How does a binder grip a surface that mixes charges, small hydrophobic patches and exposed backbone? That is the problem at this site on an HTH arsR-type domain-containing protein from Pseudomonadota.

Target sequence: MNTSDALLILSALGHPTRLDAFRLLIRHEPDGLSTGELVDASGLTQSTFSTHLAVMVKAGLVLSEKRGRQQIQRANLDALRGLMIYLAKDCCQGRAELCEPLLAELTCC

Starting nanobody: DVQLVESGGGLVQPGGSLRLSCAASGFTFDISAMGWFRQAPGKEREFIGAIAAIEGQTFYAISEKGRFTISRDNSKNTLYLQMNSLRPEDTAVYYCAKVRISGGPDNITVDYWGQGTLVTVSS

Modelled complex:
Amino acid sequence: MNTSDALLILSALGHPTRLDAFRLLIRHEPDGLSTGELVDASGLTQSTFSTHLAVMVKAGLVLSEKRGRQQIQRANLDALRGLMIYLAKDCCQGRAELCEPLLAELTCC
Amino acid sequence: DVQLVESGGGLVQPGGSLRLSCAASGFTFDISAMGWFRQAPGKEREFIGAIAAIEGQTFYAISEKGRFTISRDNSKNTLYLQMNSLRPEDTAVYYCAKVRISGGPDNITVDYWGQGTLVTVSS
């Protein structure tokens, strides 16, 4: 992951609607949610939410797939992982103790 | 089966406060928009407000003056209505509802209604 990719992902998450939508999609892995379910969850119009969704898809945060008549949206966990590694890479250059407090705060995985 | 069960209604004095709860089951609560309505005696059912699943964004009727607050707890599948500075004209049956608000705050569709809980504001 390069700086341009990381900035695109960070910019996409830098909006309350998109951040919360992404977190909702994570909670619904691996099944994902339909576009209609996300629009309803957002309380926005379909056209307004679709603009947000397009930003997230373009950034690689959301994977879209057609499942019958529905478009299913899923969180791209590989993109999330790549961003986390990018942000922490200098901290973990042989000094894992500097990252240890962060890891101690995670209770899953 | 979808079920929406309100509780917390009752008699309260003018100027008092009351918190209503709505227990939801039979649908995926954490992706659903929810709303509160009320119906005073002899009047049509009136929209109070709604809350989106994402961000918890709230939408209130234009006539609201900030006395009512809608909140939700997705871990308990529960919707709340906090009512402050209550007045006799707030006397009504209060209904929880599963709604769709994707058409915007002026275009709210009710998918399911709750049973209702009576709130009486009187001395």
């Amino acid at each position: 992951m390069n700086t341009s990719d990381a900035l695109l992902i960070l910019s996409a998450l830098g909006h309350p609607t998109r951040l919360d939508a992404f977190r909702l999609l994570i909670r619904h892995e691996p099944d994902g949610l339909s576009t209609g379910e996300l629009v309803d969850a957002s309380g926005l119009t379909q056209s307004t939410f679709s603009t947000h969704l397009a930003v997230m898809v373009k950034a690689g945060l959301v994977l879209s797939e057609k499942r019958g008549r529905q478009q299913i949206q899923r969180a791209n966990l590989d993109a999330l992982r790549g961003l986390m590694i990018y942000l922490a890479k200098d901290c973990c250059q042989g000094r894992a103790e500097l990252c240890e407090p962060l890891l101690a705060e995670l209770t899953c995985c | 089966d979808v079920q929406l069960v309100e509780s917390g209604g009752g008699l309260v004095q003018p100027g008092g406060s009351l918190r209503l709860s709505c227990a939801a089951s039979g649908f995926t609560f954490d992706i659903s928009a929810m709303g509160w309505f009320r119906q005073a005696p002899g009047k049509e059912r009136e929209f109070i407000g709604a809350i989106a699943a994402i961000e918890g964004q709230t939408f209130y009727a234009i006539s609201e003056k900030g006395r009512f607050t809608i909140s939700r707890d997705n871990s308990k599948n529960t919707l709340y209505l906090q009512m402050n500075s209550l007045r006799p004209e707030d006397t009504a049956v209060y209904y929880c509802a599963k709604v769709r608000i994707s058409g915007g705050p002026d275009n709210i569709t009710v998918d399911y209604w709750g049973q209702g809980t009576l709130v009486t504001v009187s001395s």

None of these nanobodies has been made or assayed, so all structures and outcomes are predictions. Numbering runs sequentially along each chain, and residues belong to the binder unless marked as the target's. Each variant is built on and compared with the working design, the best so far.

## Positions 54 and 100

How does p.Ile54Gln + p.Arg100Tyr affect recognition of the target?

Predicted recognition suffers. Ile54 nestles among target Asp20, Ala21, Leu24, Ala41 and Ser42, while Arg100 rests against target Asp40. The variant cannot be placed reliably. Polar glutamine may suit that partly hydrophobic patch poorly, but either mutation could be responsible.

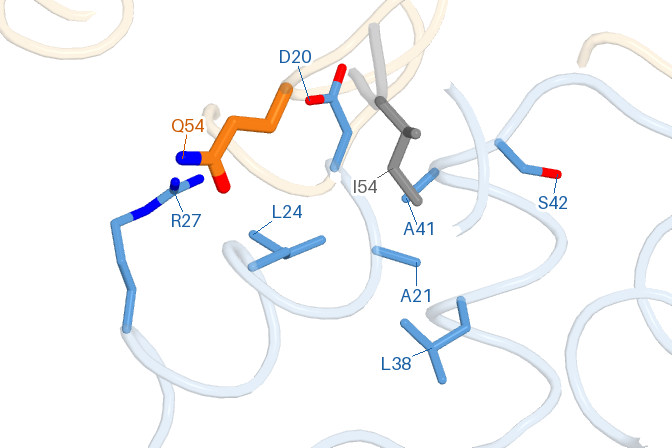
Mutation p.Ile54Gln is overlaid on the earlier pose near target Ala21, Leu24 and Ala41, with the old side chain gray, the new orange and target residues blue. Here and below, any dashes link polar atoms that lie close in one sampled model; some don't hold up in repeat predictions, and the text doesn't count them.

## Positions 100 and 102

If my budget covers only improvements, does p.Arg100Lys + p.Ser102Arg qualify?

It does: predicted binding rises, and both mutations are kept. Lys100 still lies against target Asp40, while Arg102 replaces serine's hydrogen bond to that aspartate with a salt bridge. A backbone hydrogen bond to target Thr45 disappears, and one forms between Gly103 and target Gly43. Charge pairing plausibly helps, though this variant cannot separate the mutations.

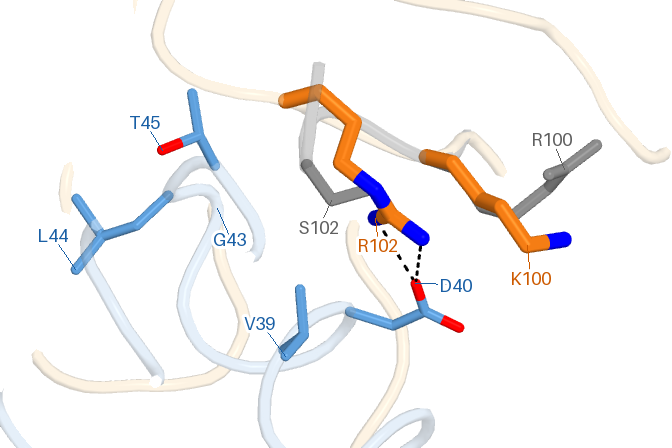
Mutations p.Arg100Lys + p.Ser102Arg appear beside target Val39, Asp40 and Thr45.

## Position 101

Does p.Ile101Val improve binding?

No, it is roughly neutral in the model, so Ile101 stays. This CDR3 isoleucine packs against target Gly43, whereas the shorter valine only grazes target Gly43 and Leu44. The extra carbon seems to contribute little.

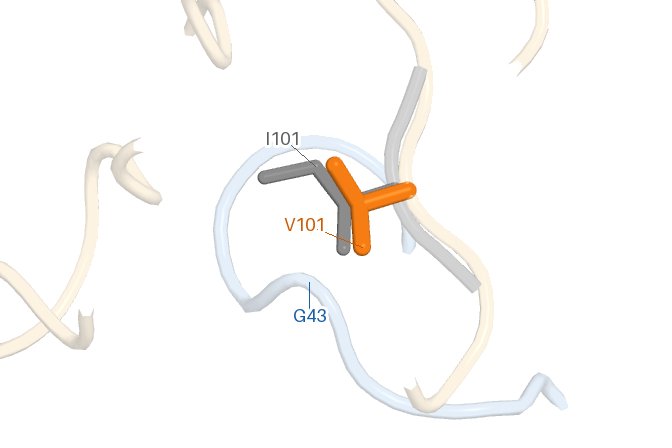
Mutation p.Ile101Val sits near target Gly43.

## Leucine at 102

Is p.Arg102Leu likely to reinforce the interaction?

No, it is predicted to undermine it. Leucine cannot form the salt bridge to target Asp40 and also loses the packing on target Val39. The Gly103 backbone bond goes too, and a new contact between Ile54 and target Thr17 apparently cannot compensate.

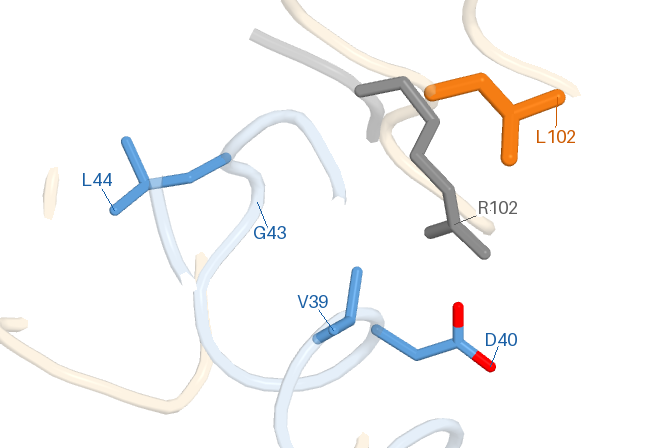
Mutation p.Arg102Leu is shown with target Val39 and Asp40.

## Positions 52 and 103

Does p.Ala52Leu + p.Gly103Ser strengthen binding?

No, computed binding weakens. Leu52 presses on target Ser42 and Gly43, which alanine only brushes, and Glu55 gains a hydrogen bond to target Thr17. However, the backbone bonds from position 103 to target Gly43 and from Ala53 to target Ala41 vanish, along with Ile101's packing. Added bulk may push the backbones out of alignment.

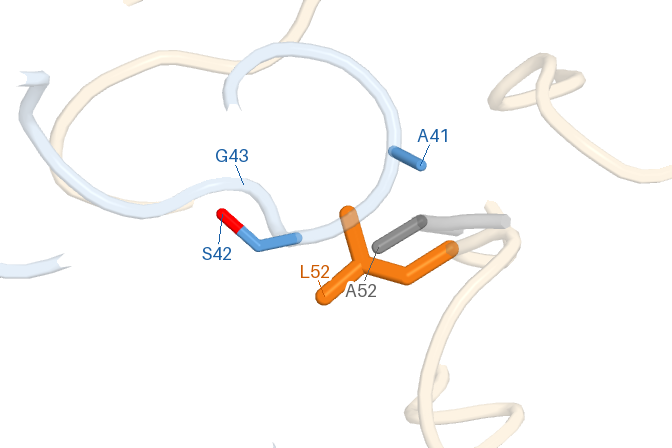
Mutation p.Ala52Leu appears beside target Ala41, Ser42 and Gly43.

## The CDR3 glycines

What does p.Gly103Phe + p.Gly104Gln do to recognition?

Modelled recognition suffers badly. Both glycines lie by target Gly43, with Gly103 bonded to its backbone. Large side chains may crowd this approach or reshape the loop, but no trustworthy pose is available to confirm that.

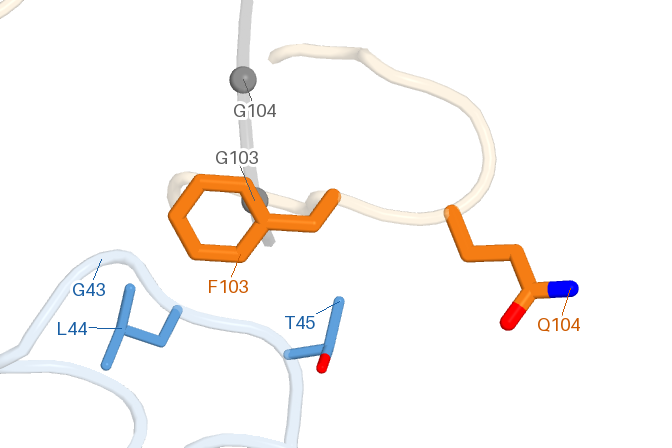
Mutations p.Gly103Phe + p.Gly104Gln are overlaid on the earlier pose near target Gly43, Leu44 and Thr45.

## Positions 30 and 53

Is p.Asp30Tyr + p.Ala53Ile worth paying for?

No, predicted binding falls sharply, and the binding geometry becomes uncertain. In the working design, Asp30 in CDR1 hydrogen-bonds to target His28, and Ala53 sits against target Ala41, backbone bonded to backbone. Either larger replacement could disturb that fit.

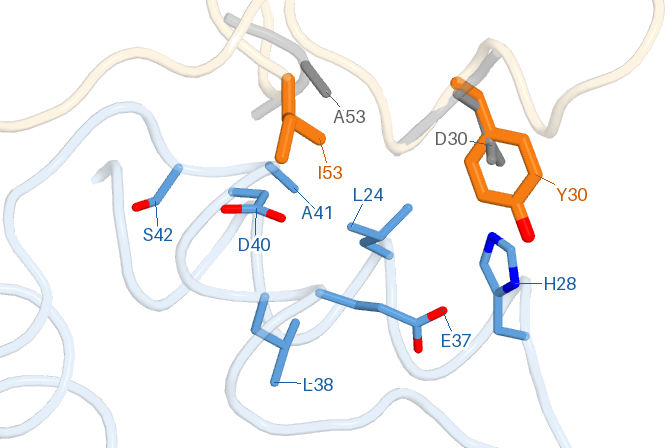
Mutations p.Asp30Tyr + p.Ala53Ile are overlaid on the earlier pose near target His28 and Ala41.

## Position 59

Does p.Phe59Leu improve binding?

No, the predicted effect is about neutral, and Phe59 remains. Its ring only skims target Gly43 and leucine makes no lasting contact, so there appears to be little to lose at this stage.

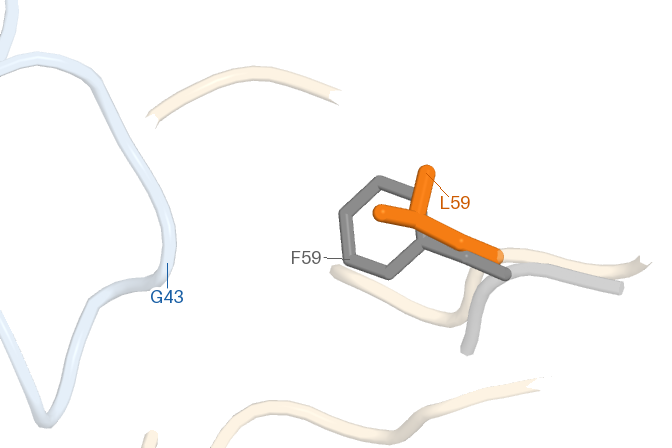
Mutation p.Phe59Leu is shown with target Gly43.

## Positions 104 and 108

Should p.Gly104Ser + p.Ile108Val reinforce the interaction?

Yes, reinforcement is predicted, and both join the working design. Gly104 only brushes target Gly43, and Ile108, Ser104 and Val108 all lack stable target contacts. The contacts do not explain the gain.

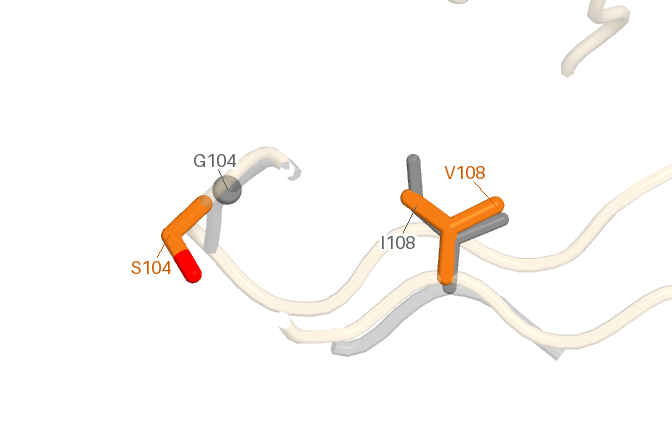
Mutations p.Gly104Ser + p.Ile108Val have no target residue close enough to draw.

## Positions 55 and 102

Does p.Glu55Leu + p.Arg102Thr strengthen binding?

No, binding is expected to weaken. Leu55 keeps the contact with target Pro16 and adds packing on target Thr17 and Asp20. Thr102, however, lets go of target Val39 and Asp40, which probably outweighs anything leucine offers.

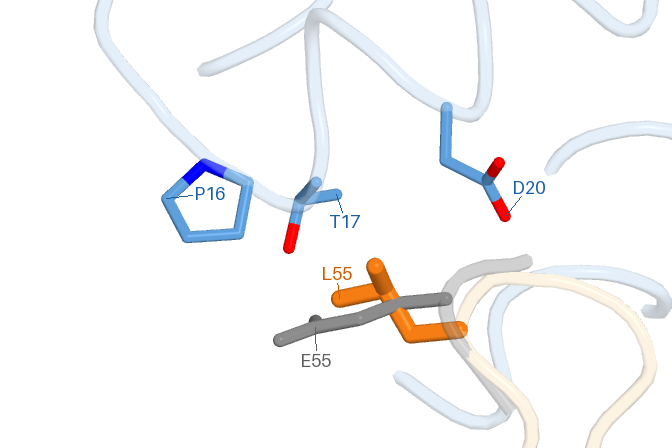
Mutation p.Glu55Leu appears beside target Pro16, Thr17 and Asp20.

## Tyrosine at 102

How does recognition respond to p.Arg102Tyr?

It declines in the prediction. Tyrosine gives up arginine's hold on target Val39 and Asp40 for glancing contact with target Gly43, Leu44 and Thr45. A neutral ring seems a poor substitute for a flexible, positive side chain.

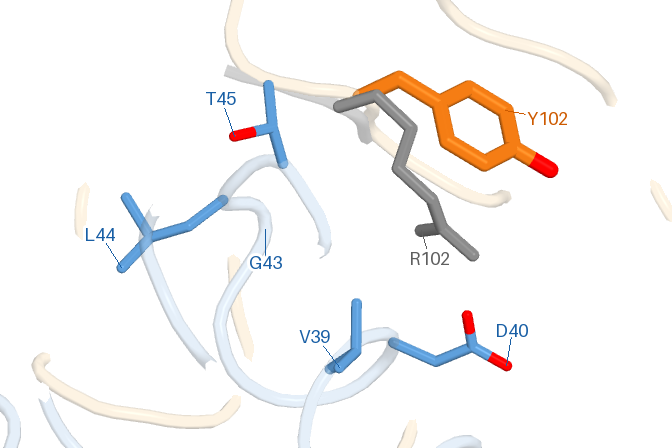
Mutation p.Arg102Tyr is shown with target Val39, Asp40 and Leu44.

## Position 101 again

With Ser104 and Val108 in place, does p.Ile101Val merit the expense?

Yes, predicted binding rises, and Val101 is kept. Valine again only grazes target Gly43 and Leu44, but now Ala52 packs against target Ser42 and Phe59 against target Gly43, while Ile54 leaves target Asp20. The smaller residue may let CDR2 settle differently in this background.

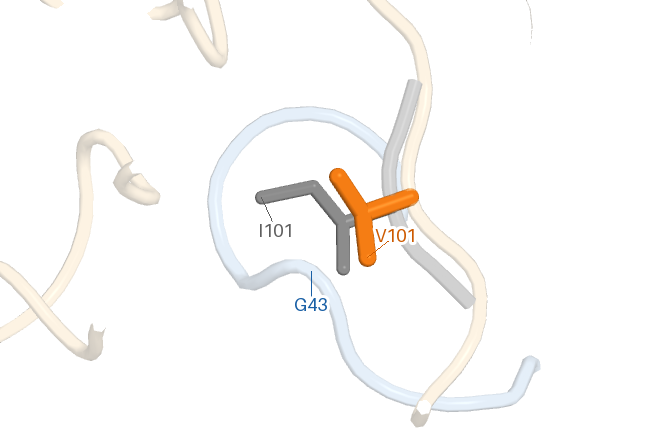
Mutation p.Ile101Val appears next to target Gly43.

## Alanine at 30, serine at 102

Does p.Asp30Ala + p.Arg102Ser improve binding?

No, modelled binding is far worse, with no dependable pose. The mutations remove the charges behind two salt bridges, Asp30 to target Arg27 and Arg102 to target Asp40. That plausibly loosens CDR1 and CDR3 at once.

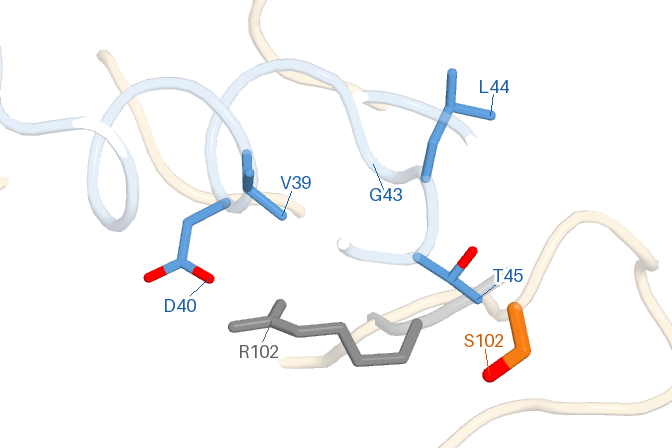
Mutation p.Arg102Ser is shown with target Val39, Asp40 and Thr45.

## Valine at 54

Is p.Ile54Val likely to reinforce the interaction?

No, it is predicted to undermine it severely. Valine retains the backbone bond to target Ala41 and picks up target Asp20, but loses target Thr17, Ala21 and Leu24. Isoleucine's extra carbon appears necessary to reach the hydrophobic face of that helix.

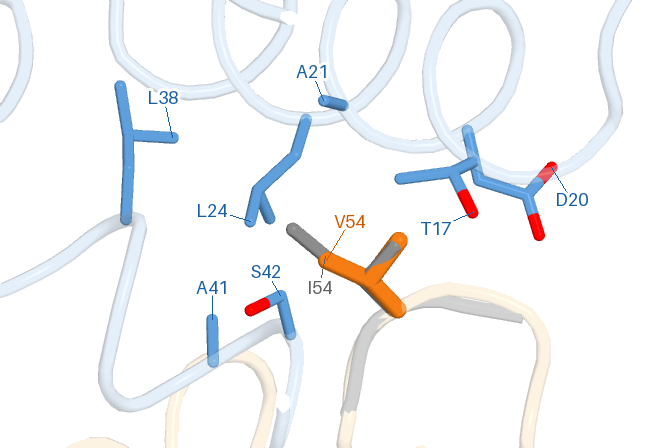
Mutation p.Ile54Val appears with target Thr17, Ala21, Leu24 and Ala41.

## Glycine at 30, tyrosine at 102

Does p.Asp30Gly + p.Arg102Tyr strengthen binding?

No, computed binding is much weaker, and no clear pose emerges. Glycine has no side chain to engage target Arg27 and His28, and tyrosine has no charge for target Asp40. Tyrosine alone costs less in an earlier background, which suggests that Asp30 matters too.

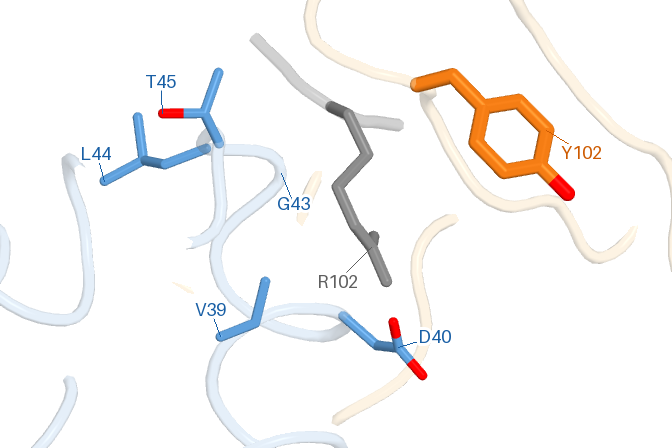
Mutation p.Arg102Tyr is overlaid on the earlier pose near target Val39 and Asp40.

## Glutamine at 102

What effect does p.Arg102Gln have on recognition?

Recognition is expected to suffer. Although long and polar, glutamine leaves target Val39 and Asp40 and only skims the target loop from Gly43 to Thr45. This again points to arginine's charge and reach.

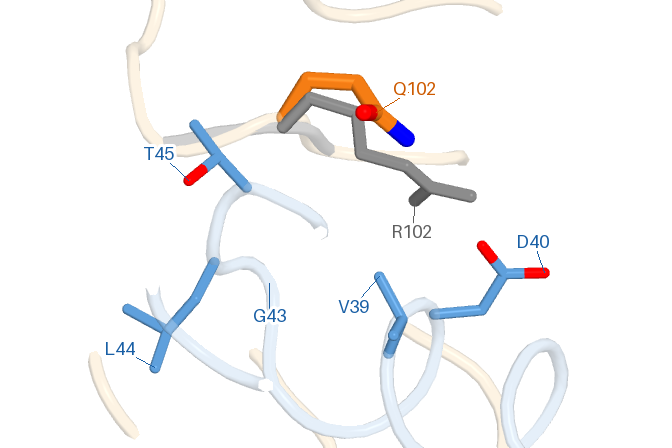
Mutation p.Arg102Gln is shown with target Asp40, Gly43 and Thr45.

## Positions 53 and 59

Does p.Ala53Tyr + p.Phe59Lys deserve a place in the budget?

No, predicted binding drops steeply. Tyr53 keeps its backbone bond to target Ala41 but shifts its packing to target Leu24, and Ile54 regains target Asp20. Lys59 scarcely reaches target Gly43, where phenylalanine packs. Crowding at 53, loss of the ring at 59, or both could be to blame.

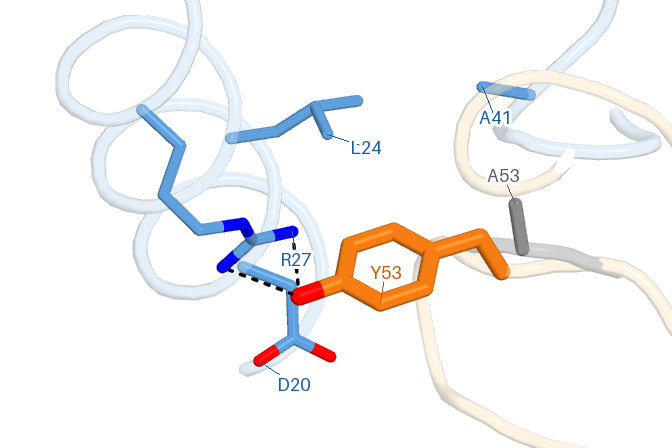
Mutation p.Ala53Tyr appears beside target Leu24 and Ala41.

## Alanine at 55

Does p.Glu55Ala improve binding?

Yes, predicted binding improves, and Ala55 is kept. Alanine loses a hydrogen bond to target Thr17 but preserves the packing on target Pro16 and its backbone bond to target Asp20. Asp30 gains packing on target Leu24 and His28, while Ile54 trades packing on target Thr17 and Ala41 for target Asp20. Removing a negative charge near that aspartate may relieve repulsion, a benefit that Thr102 could have masked in the Leu55 variant.

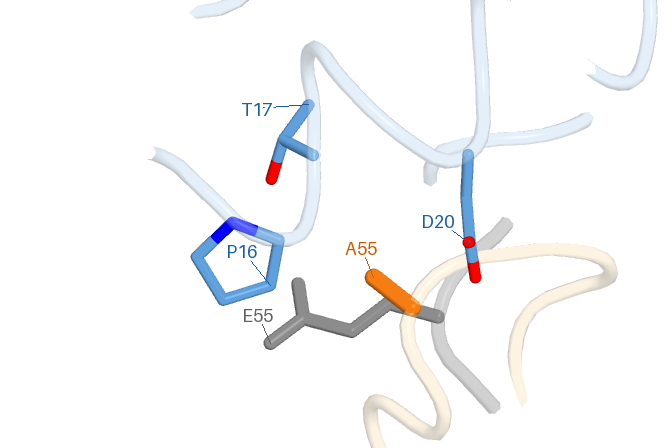
Mutation p.Glu55Ala is shown with target Pro16, Thr17 and Asp20.

## What the target wants

The best design carries p.Glu55Ala + p.Arg100Lys + p.Ile101Val + p.Ser102Arg + p.Gly104Ser + p.Ile108Val. It has a confidently modelled interface and is predicted to bind far better than the start.

Final sequence: DVQLVESGGGLVQPGGSLRLSCAASGFTFDISAMGWFRQAPGKEREFIGAIAAIAGQTFYAISEKGRFTISRDNSKNTLYLQMNSLRPEDTAVYYCAKVKVRGSPDNVTVDYWGQGTLVTVSS

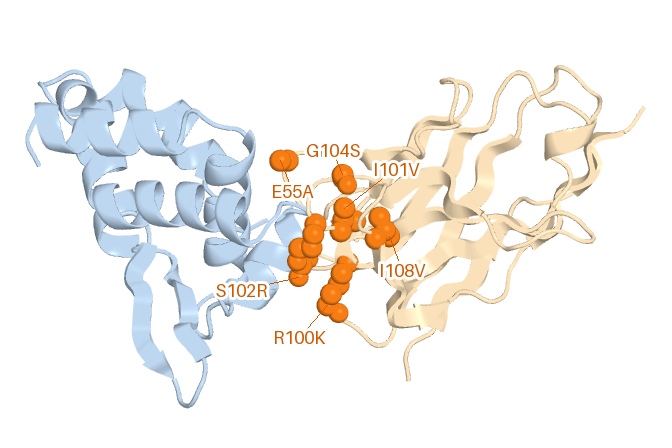
The final complex shows the target in pale blue and the binder in pale orange, with side chains that differ from the start as orange spheres.

The predictions most clearly favor isoleucine at 54, reaching target Ala21 and Leu24, and arginine at 102, pairing with target Asp40. They also support an acidic residue at 30 facing target Arg27 and His28, although that evidence comes only from paired mutations. Neighboring Ile31 packs against target Leu24 and Leu33 but is never varied.

Around these anchors, the predictions prefer small residues at 52, 53, 55 and 103, preserving backbone hydrogen bonds to target Asp20, Ala41 and Gly43. Valine at 101 helps in only one of the two backgrounds tried. They argue against shortening Ile54, neutralizing either salt bridge, or adding bulk where the two backbones meet.